Fitting a minibinder to a GIY-YIG domain-containing protein

This site on a GIY-YIG domain-containing protein from Bacillaceae poses a mixed chemical problem. A binder must meet the backbone hydrogen-bonding groups of its strands, cover an aromatic helix face and accommodate nearby charges of both signs. All structures and outcomes here come from computational prediction, not measurement.

Target sequence: MGLKTTRKNFTEWELKHLTRPLTFDEVWELGKEKYRWDTQDLIGIYEFHNLKTNRFYVGSSHHIFGRLKSHASSMKTGKHSYPEINEDFRKYGKDSFVFNILTYCSNSQLRKFEKSWLQTLSEKETLYNQTELNNWDTAKGRWIRKRW

Starting 63-residue binder: QEVRLDFSDVEISPKALRRIVELAKEKGAKIVSVEPNEEDPRYLKVFLLDEDGEVKEYNVLEQ

In silico complex, binder last:
Amino acid sequence: MGLKTTRKNFTEWELKHLTRPLTFDEVWELGKEKYRWDTQDLIGIYEFHNLKTNRFYVGSSHHIFGRLKSHASSMKTGKHSYPEINEDFRKYGKDSFVFNILTYCSNSQLRKFEKSWLQTLSEKETLYNQTELNNWDTAKGRWIRKRW
Amino acid sequence: QEVRLDFSDVEISPKALRRIVELAKEKGAKIVSVEPNEEDPRYLKVFLLDEDGEVKEYNVLEQ
């Protein structure tokens, strides 16, 4: 028991949507904060992937549902920072994308889980954000985030 | 139908973290809690939420 600092009770609806992949429209609605997330959004690791191209994106957030909606919004406007995501959305539409939560964790564990998920998934899957794994700049000898 | 989300103060080695993620991927489940195994300190107790909405416990080597 002993180490708990916060408590989150899930409704039956939340459990249902947290146990299976979410559609674009579900991500949009869950991210609107009106759903009960305006003060208690979740911290953790998420993914989304395109069902036509089988490319995956892995990310982390202190506000998972807000972040997923931000991704959905950038796809809809064509302004996502990864061009291949914009291309796949244009070609195949919103229904070709599915979104999933991989891990709930504390703020201090966020980066560790993100790195571990990126490494693990990249061994068998193609990632939209593969360059996140190459975030060590050998010319500068430090970790840097690659961008598009 | 209560799922507690609390990872505070649990130290997870890089090797254990990889094992936990691989287990979750293999099971198609979400990682929802990790805590020390008080009965055997060589292990961590890992709680995974599966597609049926059930939380199941696994032991994973800490080192």

Each variant is built on, and compared with, the best design so far, called the parent. Replacements always refer to the binder.

We begin with Ala24→Leu/Leu49→Phe. Helical Ala24 rests against target Trp117, and strand residue Leu49 against target Thr19. Predicted binding is far worse than the parent's. The model cannot place the binder reliably; added bulk may be responsible, at either position.

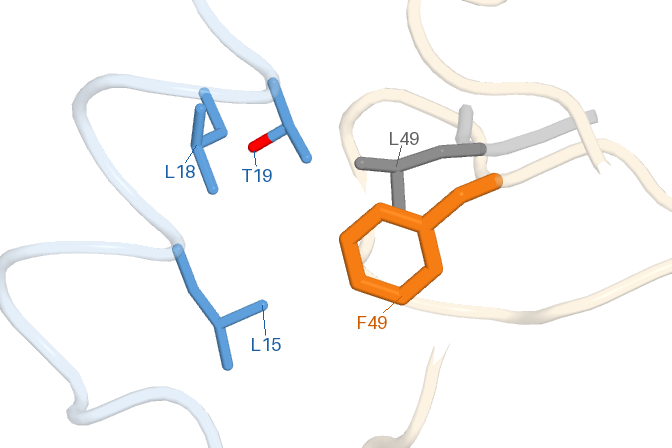
Leu49→Phe near target Leu15, Leu18 and Thr19, with the old side chain gray, the new one orange and target residues blue. These views use one predicted model apiece and draw its polar contacts as dashes; the text counts only contacts that most of the models share.

Glu22→Gln alters a helix residue lying near the like-charged target Glu123. The modelled interaction keeps about the same strength. Gln22 only grazes target Thr120 and Glu123, suggesting that the repulsion cost little. The parent stays.

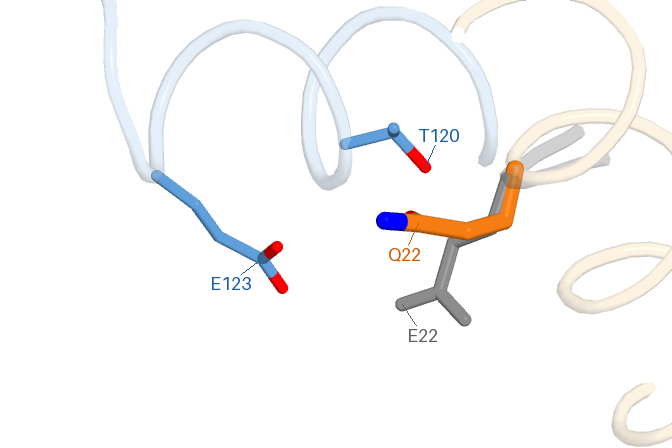
Glu22→Gln beside target Thr120 and Glu123.

In Arg4→Ala/Val21→Leu, strand residue Arg4 starts near target Arg7, while helical Val21 nestles among target Phe113, Ser116, Trp117 and Thr120. Predicted affinity falls sharply, and no dependable binding arrangement emerges. Leucine may overfill valine's niche, though it is not tested alone.

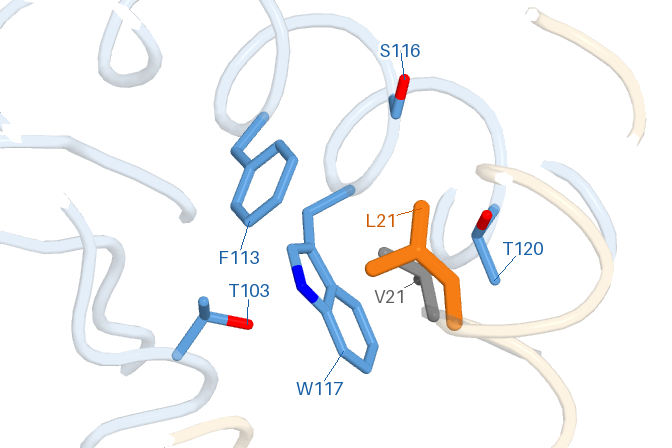
Val21→Leu among target Phe113, Ser116, Trp117 and Thr120.

Lys30→Arg changes a strand residue that hydrogen-bonds to target Asn100 and the backbones of Leu18 and Ile101. It appears to enhance binding in the model. Arg30 trades the bond to target Leu18 for one to the Thr19 backbone and adds packing on Leu102 and Tyr104. Its broad, flat guanidinium group probably bridges this region better. This becomes the parent.

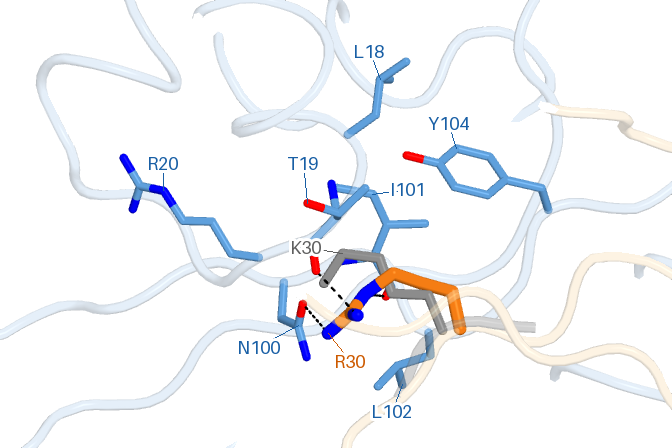
Lys30→Arg with target Leu18, Thr19, Asn100, Ile101, Leu102 and Tyr104.

Ala24→Tyr/Glu51→Ala replaces the alanine against target Trp117 and a loop residue with a backbone hydrogen bond to target Thr19. The model reports greatly impaired binding. Neither new residue holds a contact, the binder shifts, and its Ile31 loses a backbone bond to target Leu102. Tyrosine may pry the surfaces apart, but Ala51 could contribute.

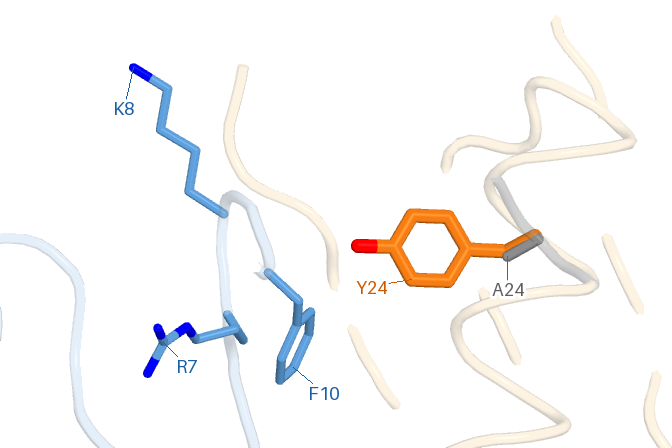
Ala24→Tyr, with the old binder laid onto the new pose, and target Arg7, Lys8 and Phe10.

Pro14→Asp/Glu51→Asn pairs that same loop position with a helical proline lacking steady target contact. Predicted binding is better than the parent's. Asp14 makes no lasting contact here, and Asn51 merely brushes target Thr19, Arg20 and Pro21. Binder Phe7 gains packing on target Gln109 while binder Asp9 loses a bond to Ser108, leaving no clear explanation. Both replacements carry forward.

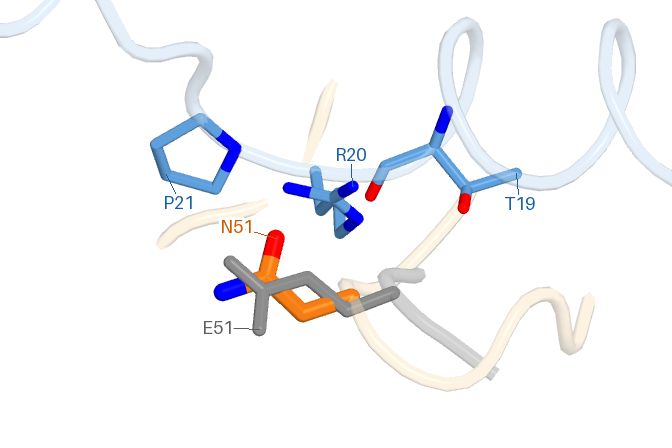
Glu51→Asn near target Thr19, Arg20 and Pro21.

In Arg4→Ser/Ile31→Phe, Arg4 currently has no steady partner. Ile31 pairs its backbone with target Leu102 and Tyr104 and packs against Thr103, Phe113 and Trp117. The computed interaction weakens greatly. Ser4 skims target Arg7 and Lys8; Phe31 retains the backbone bonds but loses target Trp117. A rigid ring may fit poorly here, although the two effects are not separated.

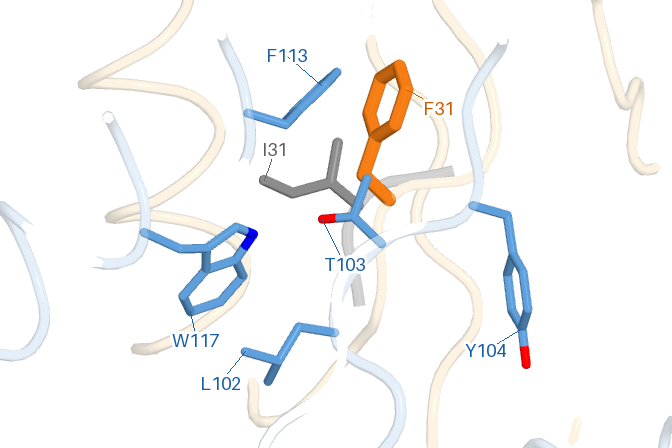
Ile31→Phe with target Leu102, Thr103, Tyr104, Phe113 and Trp117.

Asp6→Ser/Glu35→Lys involves two strand residues, the first grazing target Thr6 and the second without a partner. Predicted affinity is about unchanged. Ser6 rests on target Thr5 and Lys35 brushes target Leu3, apparently adding little. Neither is kept.

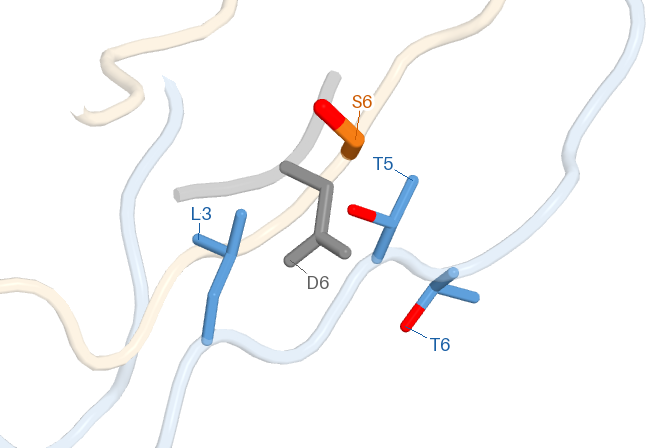
Asp6→Ser near target Leu3, Thr5 and Thr6.

Leu5→Gly/Arg18→Pro removes strand packing on target Phe10 and Tyr104, along with a helix residue's hydrogen bond to target Thr120 and salt bridge to Glu123. Modelled binding appears essentially unaffected. The new residues make only glancing contact. Binder Val21 gains packing on target Phe113, and binder Phe47 on Thr6, which may compensate. The parent stays.

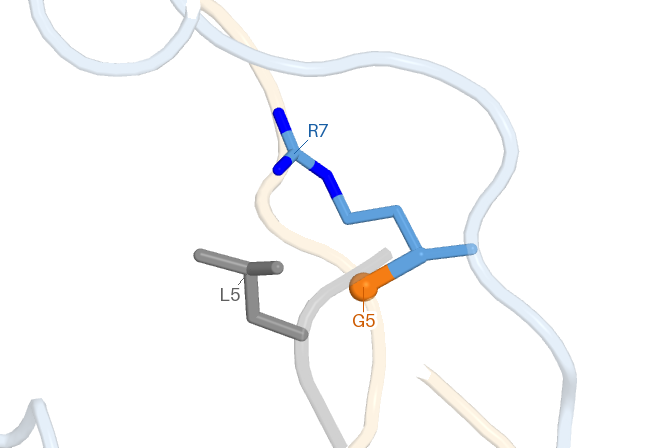
Leu5→Gly near target Arg7, with the old binder laid onto the new pose.

In Asp9→Tyr/Arg30→Lys/Glu35→Asp/Asn51→Arg, Arg30 starts with its network around target Thr19, Asn100 and Ile101. Loop residues Asp9 and Asn51 graze the target, and Glu35 is free. The model reports impaired binding. Lys30 holds only target Leu18 and Ile101, the other newcomers contribute little contact, and the binder shifts, drawing its Phe7 off target Tyr104 and Cys105. This fits a preference for arginine at 30 without isolating it.

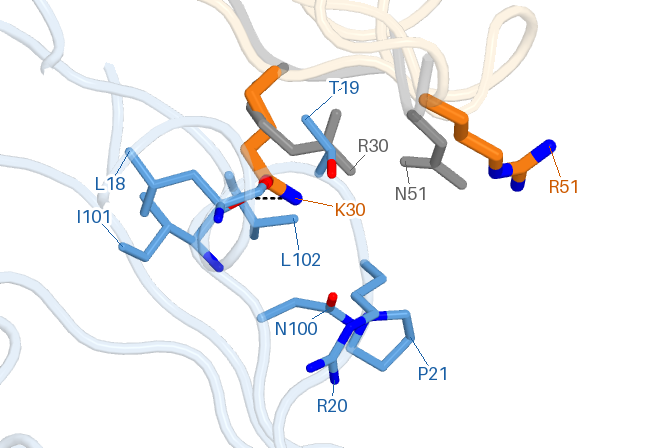
Arg30→Lys and Asn51→Arg with target Leu18, Thr19, Arg20 and Ile101.

Next is Glu2→Ser/Leu17→Ala/Lys25→Tyr/Asn51→Arg. On the binder helix, Leu17 touches target Lys112, Phe113 and Ser116, and Lys25 touches Trp117 and Leu121. Glu2 is free, and Asn51 skims target Thr19. Predicted binding surpasses the parent's. Tyr25 keeps lysine's partners, reaches target Lys124 and hydrogen-bonds to Glu125. Ala17 retains only target Lys112, while Ser2 and Arg51 add little contact. A hydroxyl-tipped ring plausibly suits this greasy patch with its polar rim, but credit belongs to the set, which carries forward.

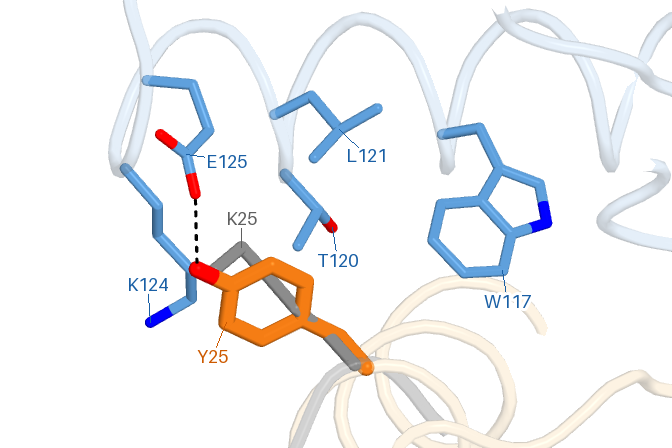
Lys25→Tyr with target Trp117, Leu121, Lys124 and Glu125.

Gln1→Asn shortens a terminal residue with no steady partner. The modelled interaction holds about level. Asn1 brushes target Phe10, Thr11, Glu12 and Leu15, probably too loosely to matter, and is not kept.

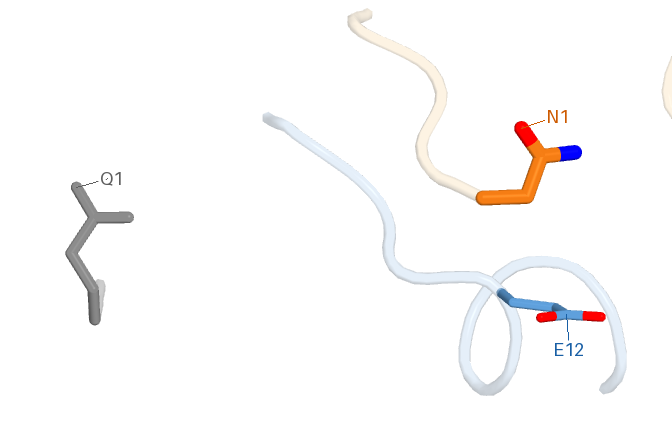
Gln1→Asn near target Glu12, with the old binder laid onto the new pose.

Arg4→Asp reverses the charge of a strand residue without steady contacts. Predicted affinity stays about the same. Asp4 only skims target Arg7, Lys8 and Asn9, so complementary charge alone seems insufficient. The parent stays.

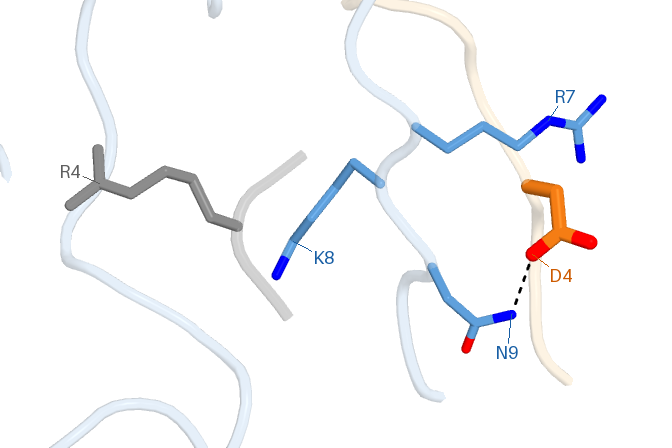
Arg4→Asp near target Arg7, Lys8 and Asn9, with the old binder laid onto the new pose.

Ala24→Phe/Arg30→Leu changes the alanine on target Trp117 and the arginine now bonded to target Leu18, Asn100 and Ile101. Binding appears impaired in the model. Phe24 reaches target Leu102 as well as Trp117, and Leu30 lies along target Ile101 to Tyr104 without hydrogen bonds. Binder Tyr25 loses target Trp117, and binder Ile31 loses Phe113. Crowding, lost polar bonds or both could explain this.

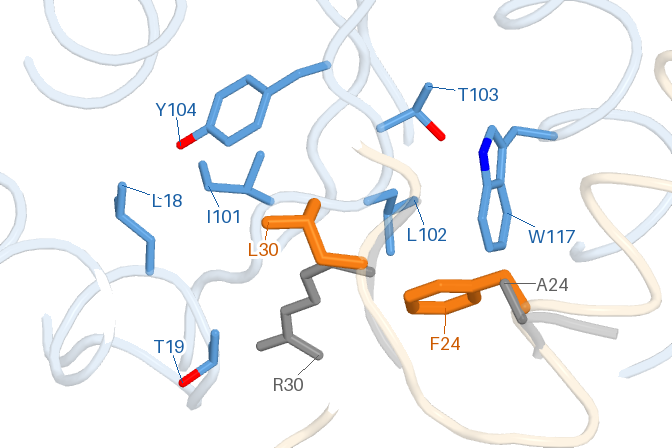
Arg30→Leu and Ala24→Phe with target Leu18, Ile101, Leu102, Tyr104 and Trp117.

Arg4→Asp/Asp6→Lys swaps the charges of two strand residues, neither with a steady partner. The model reports improved binding. Asp4 now forms a salt bridge with target Arg7, Lys6 rests on target Thr5, and binder Gln1 and Ser2 gain bonds to target Glu12 and Asn9. Since Asp4 alone changed little, Lys6 seems to matter, by itself or by helping seat the strand. This becomes the parent.

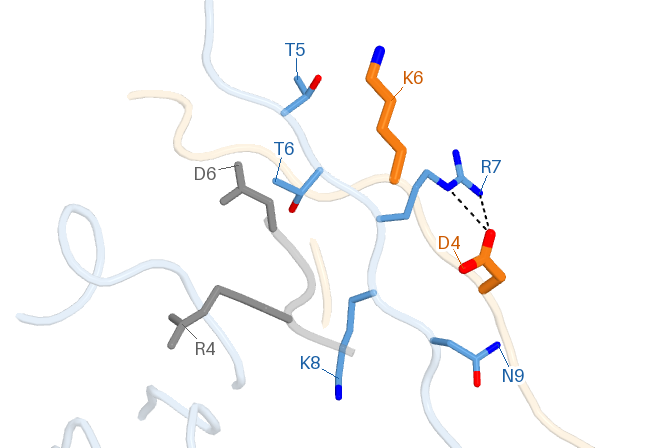
Asp6→Lys and Arg4→Asp along target Thr5 to Asn9, with the old binder laid onto the new pose.

Ser2→Asn alters a loop residue that hydrogen-bonds to target Asn9 and touches Thr11. Predicted binding is on par with the parent's. Asn2 keeps the bond and adds one to the target Glu12 backbone, perhaps gaining little because water competes for such bonds. Serine stays.

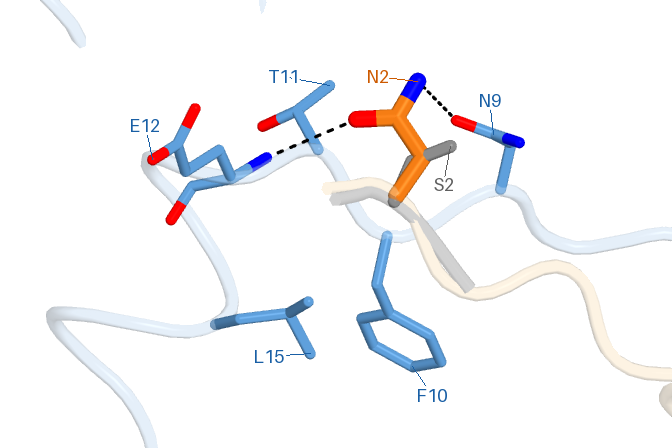
Ser2→Asn with target Asn9, Thr11 and Glu12.

Tyr25→Gln/Ile31→Leu changes the tyrosine spanning target Trp117 to Glu125 and the isoleucine joining the target's strand and helix. The computed interaction loses strength. Gln25 retains only target Trp117, while Leu31 loses both its backbone pairing and its aromatic partners. Isoleucine's β-branching may favor the strand geometry, but either replacement could be responsible.

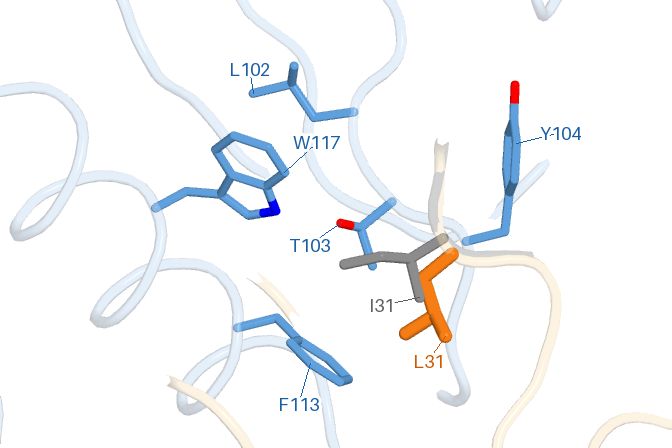
Ile31→Leu with target Leu102, Thr103, Tyr104, Phe113 and Trp117.

The best design is therefore the Arg4→Asp/Asp6→Lys variant, which inherits Ser2, Asp14, Ala17, Tyr25, Arg30 and Arg51. It is predicted to bind far better than the start, with a confidently modelled interface in which binder Asp14 also forms salt bridges with target Lys112 and Lys115.

Final sequence: QSVDLKFSDVEISDKAARRIVELAYEKGARIVSVEPNEEDPRYLKVFLLDRDGEVKEYNVLEQ

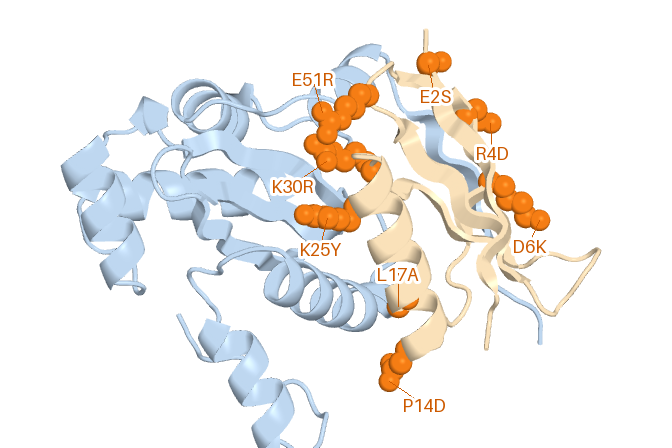
The final complex, with the target pale blue, the binder pale orange and side chains that differ from the start as orange spheres.

The predictions favor a binder that pairs with target strands in two places: binder Val3, Leu5 and Phe7 against target Phe10, Lys8 and Thr6, and binder Ile31 against target Leu102 and Tyr104. Between these, compact hydrophobic side chains, Val21, Ala24 and Ile31, cover the patch formed by target Phe113 and Trp117.

Arginine at binder position 30 has the clearest support, offering hydrogen bonds and packing around target Asn100 and Ile101. Tyrosine at 25, reaching target Glu125, and Asp4 with Lys6, beside target Arg7 and Thr5, are favored as parts of combinations. Positions 1, 2 and 22 tolerate the polar replacements tried. The predictions argue against enlarging 21 or 24, replacing Ile31, or giving up Arg30, though each of these warnings comes from variants with several replacements.